A methionine lies on a strand of the DUF4279 domain-containing protein, offering a nonpolar foothold in a site rich in charged and polar side chains. This protein is the target for a helical minibinder of 66 residues.

Target sequence: MPIEFLNADLEITSSEDLEPIRSAFAPYGHRFSEMCCVQNGPGSYFARFEIHLDDERDDHDADMKIQAFCDAIAELQGPARQAWDHATRRVIDLGYQSDNHCAPFSDSLSLDALRRMESLRIELALTIYPQEIRNNPS

Starting binder: MLKEAKEAVKEYTEALKEKYGVGGDGTFDPETIKPMSIELLRFIRENKLKPKRELFKVFLETLKEQ

Computed backbone of the complex, before any changes:
């Protein structure tokens, strides 16, 4: 199978409640999927969102998903913007399905996407998922 | 079409809940949701199910059922 972009997650870690951000994203409806928004310890909060784009080609494009996250984040106001600004860590994690056939794979991000991530203090993470190892009885 | 795809995702998600030990109270570890979502995305891709956005919604709703 070819190497393929799978998804982009937004992960937010904070010492403060992330409910204001959850509420600010809710009007986007099916464009955002809340995977979790929890308190995972005293003074420890974590949220993870997945983004979906209507155009299937865009939905398979890491740069377009980063841009869409940045659009929504740039519109945060009031308590939601404070929650964003006070977060201890903000990560967009790009997920890719690997293969074992040494063909080069290349993906690129635009300078504009990188500038926007930096201005919103978002870290970039890359997660390469291995192929499932199959036992072959032959 | 869409109805059949939603049923397939729901059935697969029930299997994922059993595999990862997701309880019946509708709570789960944030560290568990991510690998489950990747398995779902692979399932959707391998079976050419569409539209992904609606099916991801079914996945999340199924996870929260008690």
């Amino acid at each position: 199978m070819p190497i393929e972009f799978l998804n982009a997650d937004l992960e937010i870690t904070s010492s403060e409640d992330l409910e204001p951000i959850r509420s600010a994203f809710a009007p986007y409806g099916h464009r955002f999927s809340e995977m979790c928004c929890v308190q995972n310890g005293p003074g420890s909060y974590f949220a993870r969102f997945e983004i979906h784009l209507d155009d299937e080609r865009d939905d398979h494009d890491a740069d377009m998903k980063i841009q869409a996250f940045c659009d929504a984040i740039a519109e945060l106001q009031g308590p939601a913007r404070q929650a964003w600004d006070h977060a201890t860590r903000r990560v967009i994690d790009l997920g890719y399905q690997s293969d074992n056939h040494c063909a080069p794979f290349s993906d690129s991000l635009s300078l504009d996407a990188l500038r926007r991530m930096e201005s919103l203090r978002i870290e970039l993470a890359l997660t390469i998922y291995p192929q499932e190892i199959r036992n072959n009885p032959s | 079409m869409l109805k059949e795809a939603k049923e397939a995702v729901k059935e697969y998600t029930e299997a994922l809940k059993e595999k990862y030990g997701v309880g019946g109270d509708g709570t789960f570890d944030p560290e568990t949701i991510k690998p489950m979502s990747i398995e779902l995305l692979r399932f959707i891709r391998e079976n050419k199910l569409k539209p992904k956005r609606e099916l991801f919604k079914v996945f999340l709703e199924t996870l929260k059922e008690q």

That methionine is the target's M35, and the starting binder meets it with I33 from helix 2 and F56 from helix 3. All structures and binding outcomes here are computed, not measured. Each trial edits the baseline, meaning the best design so far.

## Trial 1: R42I+F56Q

Q: Is R42I+F56Q predicted to improve on the starting binder?

A: No, it is a large step backward. In helix 2, the binder's R42 hydrogen-bonds to the target's Q97 and the backbone of P130. In helix 3, F56 rests against the target's S33, M35, E50 and H52. Isoleucine cannot make those hydrogen bonds, and glutamine lacks a broad aromatic face. The variant cannot be placed reliably on the target, and either loss could be responsible.

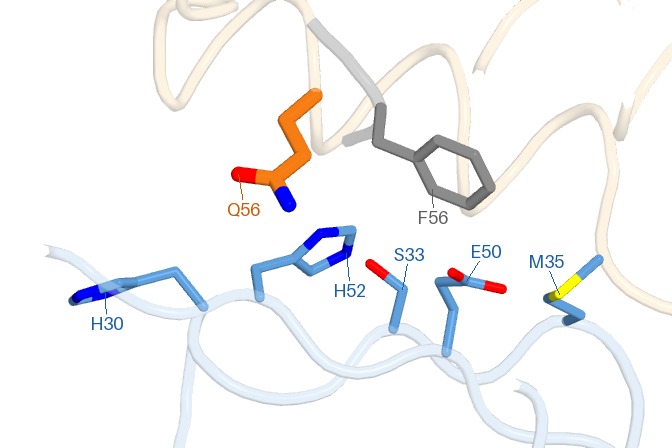
F56Q is laid onto the earlier pose, with the old side chain gray, the new one orange, and target residues H30, S33, M35, E50 and H52 blue. Dashes in these pictures mark polar contacts in a single prediction; a bond that most other predictions lack is treated as absent in the text.

## Trial 2: R42Y

Q: Is R42Y harmful or helpful?

A: Harmful, by the prediction. Even with F56 intact, the binder has no dependable pose. Tyrosine can hydrogen-bond, but its rigid ring probably cannot reach the target's Q97 and P130 as the flexible arginine does.

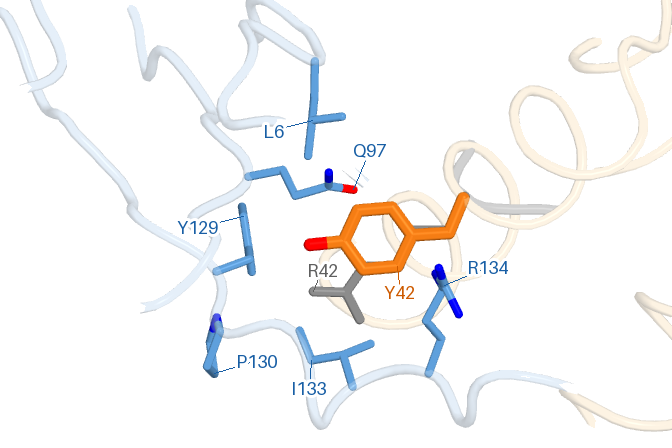
R42Y is shown with target residues L6, Q97, Y129 and P130.

## Trial 3: K50S+R53K

Q: Does K50S+R53K make the binder bind better?

A: No, it is predicted to bind worse. The binder's loop residue K50 forms a salt bridge with the target's E56, while R53 in helix 3 pairs with D54 and leans on H30 and H52. Serine removes a charge, and lysine keeps one but lacks arginine's flat tip. The variant's placement is uncertain, and the effects of the two edits cannot be separated.

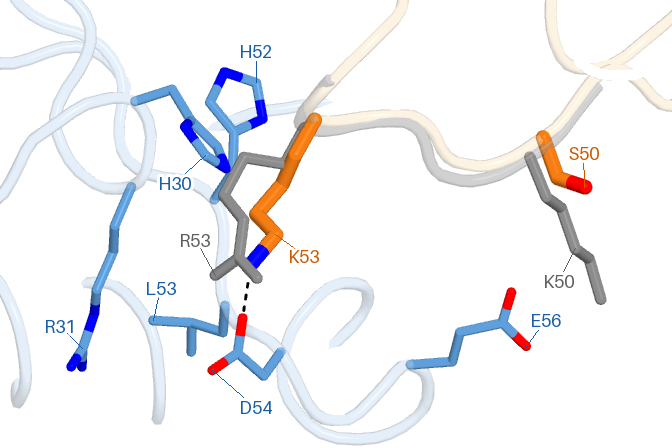
K50S+R53K appears with target residues H30, H52, D54 and E56.

## Trial 4: I38A

Q: Is I38A expected to be an improvement on the baseline?

A: Yes, an improvement. This helix 2 position touches the target's Y129 both before and after the edit. Elsewhere, the binder's K34 gains a hydrogen bond and close contact with T127 but loses its salt bridge to E11. Binder E46 meets the target's M1, while binder P30 lets go of C36 and R48. The smaller side chain may let the helix settle more comfortably beside Y129. I38A is carried forward.

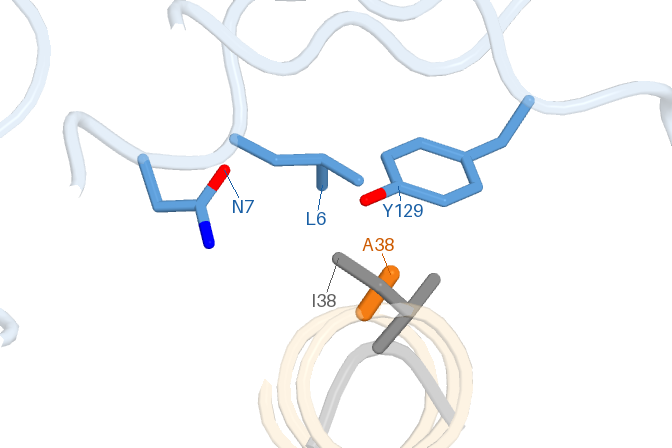
I38A is shown with target residues L6, N7 and Y129.

## Trial 5: L41V+R53G

Q: Does L41V+R53G hurt or help?

A: It helps, according to the prediction. Position 41 in helix 2 shifts its contact from the target's N7 to L6, a natural nonpolar partner for valine. Glycine at 53 gives up arginine's salt bridge to the target's D54 and its hydrogen bond to the H30 backbone, and only grazes H30, S33 and H52.

Meanwhile, binder K19 pairs with the target's E132 and binder K52 settles against H52, although some packing against the target's M1, E4 and S33 is lost. R53 is evidently dispensable in this combination, but neither edit can be credited alone. Both join the baseline.

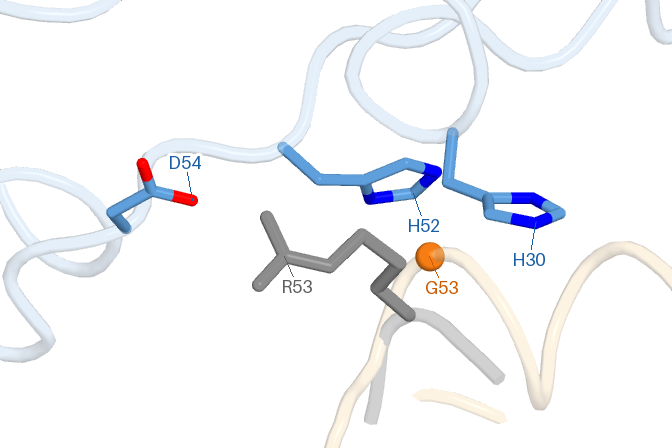
R53G is shown with target residues H30, H52 and D54.

## Trial 6: E46K+F56I

Q: Does E46K+F56I strengthen binding?

A: No, predicted binding falls. The binder's E46, in helix 2, only brushes the target's M1, and lysine there finds no lasting partner. Isoleucine at 56 keeps the target's H52 but loses S33, M35 and E50. New contacts from binder S37 to N7 and from binder K52 to D59 do not compensate. The missing ring is a plausible cause, though this trial does not isolate it.

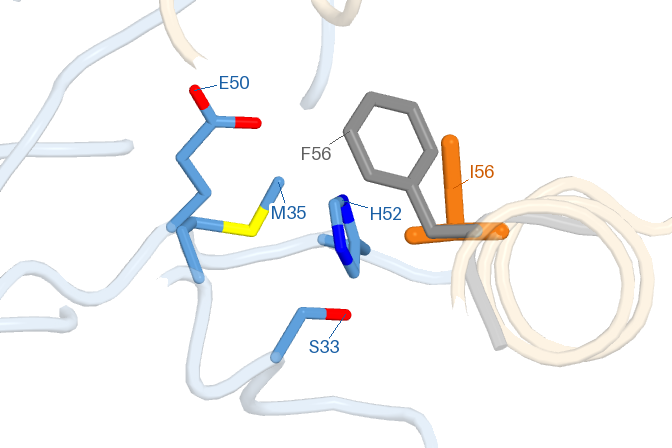
F56I appears with target residues S33, M35, E50 and H52.

## Trial 7: V41Q

Q: Is V41Q predicted to improve on the baseline?

A: No, it is a major setback. The binder's V41 sits against the target's L6, and with glutamine no trustworthy pose emerges. Leucine and valine both allow a defined interface, which suggests that this spot prefers a nonpolar side chain to an amide needing hydrogen-bond partners.

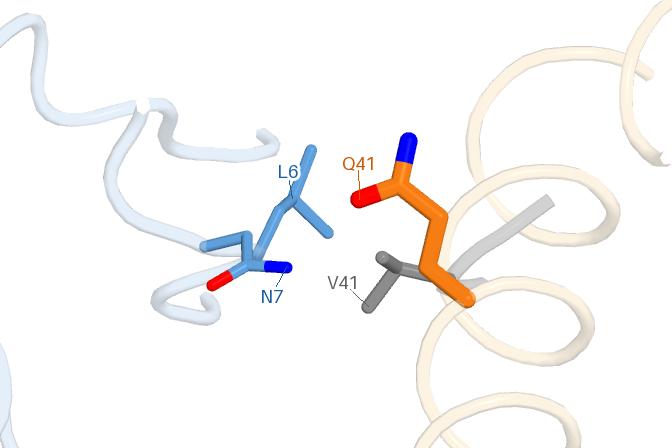
V41Q is shown with target residues L6 and N7.

## Trial 8: R42S

Q: Is R42S harmful or helpful?

A: Very harmful, as modelled. In the baseline, R42 lies along the target's M1, L6 and Q97 and hydrogen-bonds to Q97. Serine holds none of these contacts, the binder shifts, and its K19 loses the salt bridge to E132. Taken with the tyrosine result, this suggests that the position needs arginine's combination of reach, flexibility and hydrogen-bond donors.

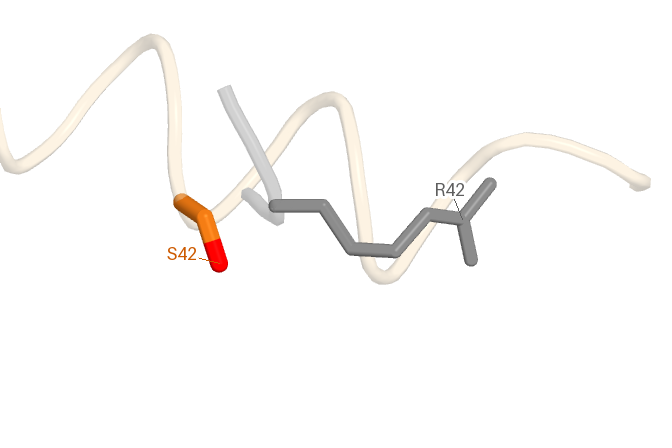
R42S is shown with the old binder laid onto the new pose and no target residue near enough to draw.

## Trial 9: P30Q+K34T

Q: Does P30Q+K34T give a better hold on the target?

A: No, it is predicted to bind far worse. Both positions lie in helix 2. P30 rests on the target's F46, while K34 forms a salt bridge with D93, hydrogen-bonds to T127 and lies against R48. Threonine is short and uncharged, and glutamine replaces a compact ring with a polar chain. Either could matter, but the variant has no reliable pose to examine.

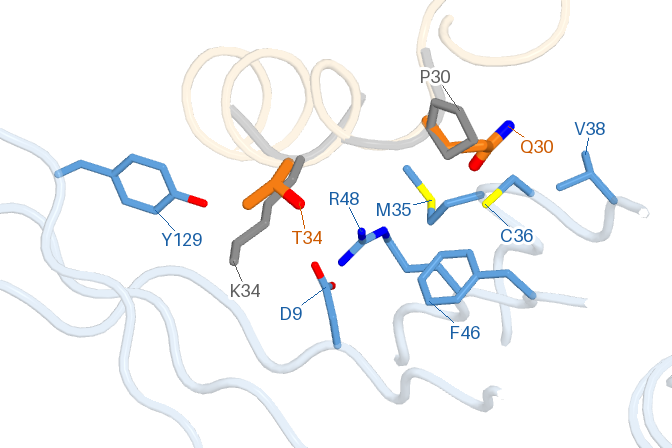
P30Q+K34T is laid onto the earlier pose beside target residues D9, C36, F46 and R48.

## Trial 10: P35R

Q: Is P35R computed to be an improvement on the baseline?

A: Yes, an improvement. Proline and arginine alike only skim the target's Y129, so direct contacts do not explain it. Elsewhere, binder K34 regains its salt bridge with E11 and binder L60 returns to S33, while F56 loses touch with the target's E50. Removing a proline may relax the backbone of helix 2. P35R is carried forward.

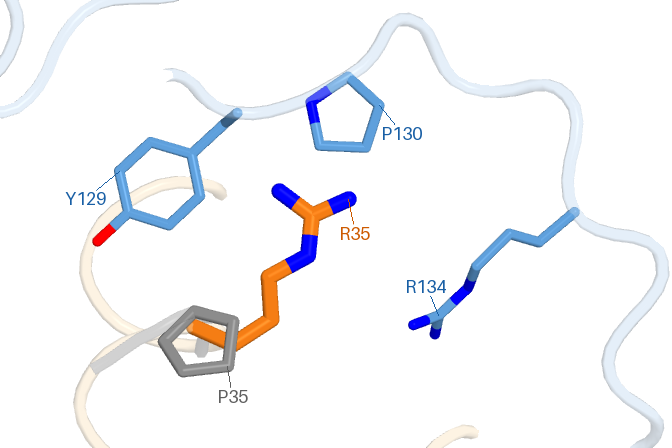
P35R appears with target residues Y129, P130 and R134.

## Trial 11: F56L

Q: Does F56L help or harm?

A: It harms predicted binding. The binder's F56 spans the target's S33, M35 and H52, whereas leucine reaches only H52, as isoleucine does in trial 6. This edit stands alone, so it is firmer evidence that being nonpolar is not enough and that the breadth of the ring probably matters.

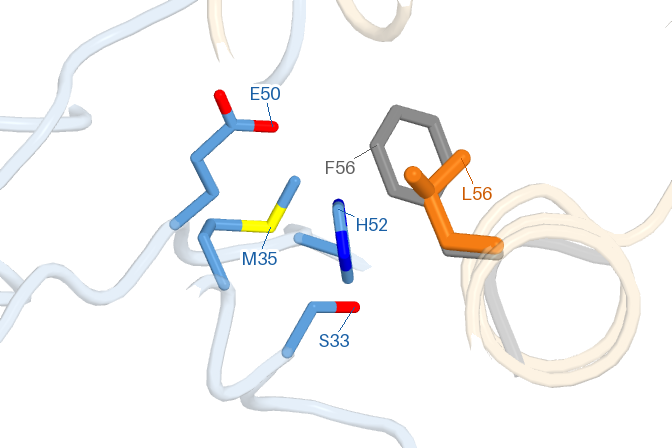
F56L is shown with target residues S33, M35, E50 and H52.

## Trial 12: E31R+S37Y

Q: Does E31R+S37Y make the binder bind better?

A: No, computed binding drops sharply. In helix 2, E31 forms a salt bridge with the target's R48, and arginine, sharing R48's charge, keeps no stable contact. Tyrosine at 37 preserves serine's hydrogen bond to the target's E50 and adds packing against N7, M35 and E50. However, binder K52 loses H52 and binder F56 loses S33. The charge reversal, crowding by tyrosine, or both may outweigh the added contacts.

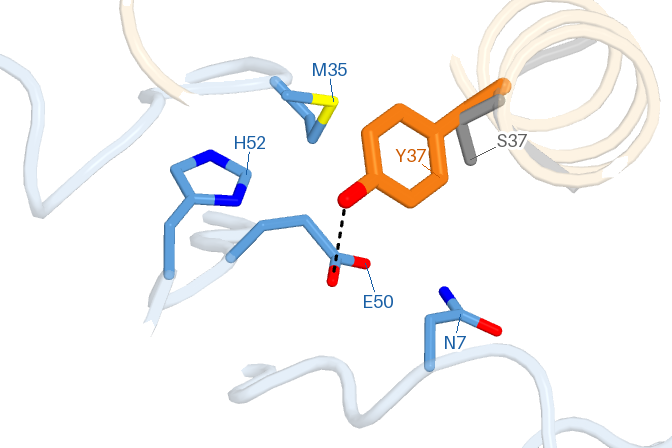
S37Y is shown with target residues N7, M35, E50 and H52.

## Trial 13: E18D

Q: Is E18D predicted to improve on the baseline?

A: No, the two are roughly equal. Neither glutamate nor aspartate at this helix 1 position has a persistent contact with the target, and the charge is unchanged. The baseline keeps E18.

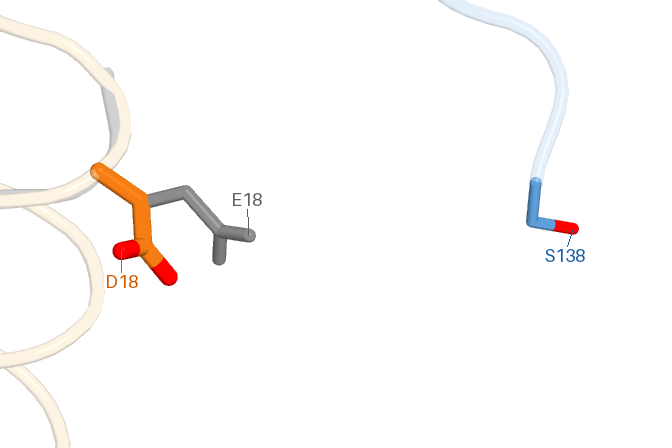
E18D appears with target residue S138.

## Trial 14: K19Q+R45M

Q: Is K19Q+R45M harmful or helpful?

A: Very harmful, in the prediction. K19 in helix 1 now only brushes the target's N136. R45 in helix 2 is far more involved, forming a salt bridge with the target's E4 and hydrogen bonds to H60 and the backbone of F5 and L6. Methionine has length but no charge or side-chain donors, and the variant cannot be placed with confidence. Losing that network is a likely cause, though K19Q may contribute.

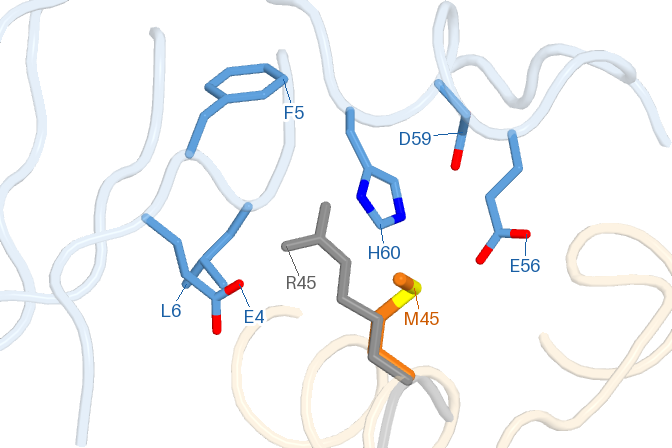
R45M is laid onto the earlier pose beside target residues E4, F5, L6 and H60.

## Trial 15: E7K

Q: Does E7K strengthen binding?

A: No, predicted binding stays about the same. This helix 1 position makes no lasting contact with the target as either glutamate or lysine, which probably explains why reversing its charge matters so little. The edit is not kept.

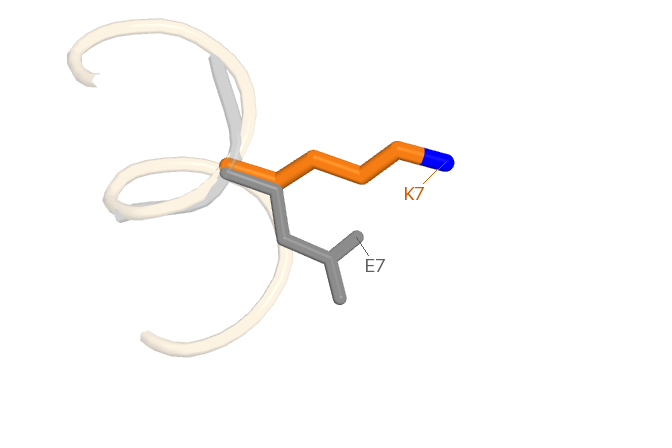
E7K is shown with no target residue close enough to draw.

## Trial 16: K19P

Q: Is K19P expected to improve on the baseline?

A: No, it is a large step backward. The binder's K19 has only a glancing contact with the target's N136, too little to explain why the variant lacks a dependable pose. Proline cannot donate a backbone hydrogen bond, so it may disrupt helix 1 and the fold that supports the interface.

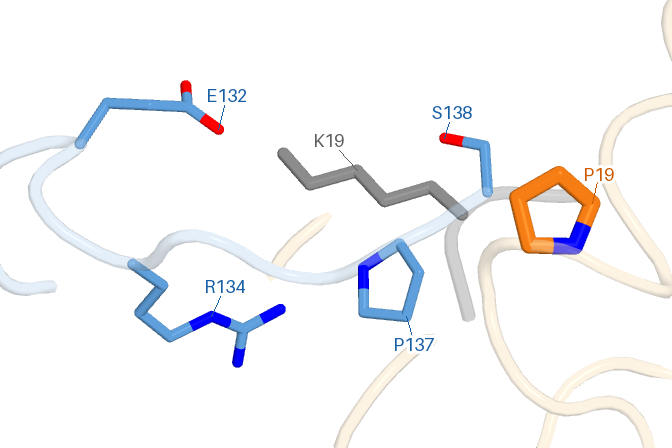
K19P is laid onto the earlier pose beside target residues E132, R134, P137 and S138.

## What the predictions favor

The best design carries P35R+I38A+L41V+R53G. It is predicted to bind far better than the starting binder, and its interface is modelled with confidence.

Final sequence: MLKEAKEAVKEYTEALKEKYGVGGDGTFDPETIKRMSAELVRFIRENKLKPKGELFKVFLETLKEQ

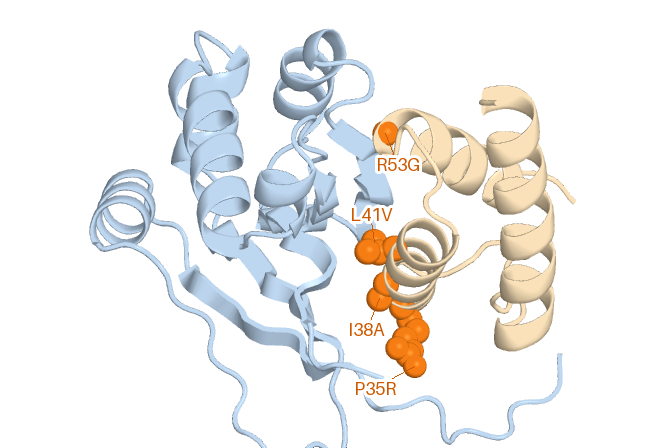
The whole final complex shows the target in pale blue, the binder in pale orange, and side chains that differ from the start as orange spheres.

The predictions favor a binder whose helix 2 matches the target's charged and polar groups. That means arginine at 42 for Q97, arginine at 45 for E4, H60 and the nearby backbone, lysine at 34 for E11, D93 and T127, and glutamate at 31 for R48. Of these, only position 42 is tested alone. Between them, the favored side chains are compact: A38 against the target's Y129, V41 against L6 and S37 beside E50, with P30 and I33 resting on C36 and M35. Arginine is also preferred to proline at binder position 35.

On helix 3, the predictions favor an aromatic ring at 56 spanning the target's S33, M35 and H52. Binder L60 shares that patch and binder K52 pairs with D59, while position 53 can be glycine, at least alongside V41.

The edits to avoid are those that replace R42, put a polar amide at 41, trade the F56 ring for an aliphatic side chain or place proline at 19 in helix 1. Paired edits also counsel caution about removing the charges at 31, 34, 45 and 50, replacing P30 or adding bulk at 37.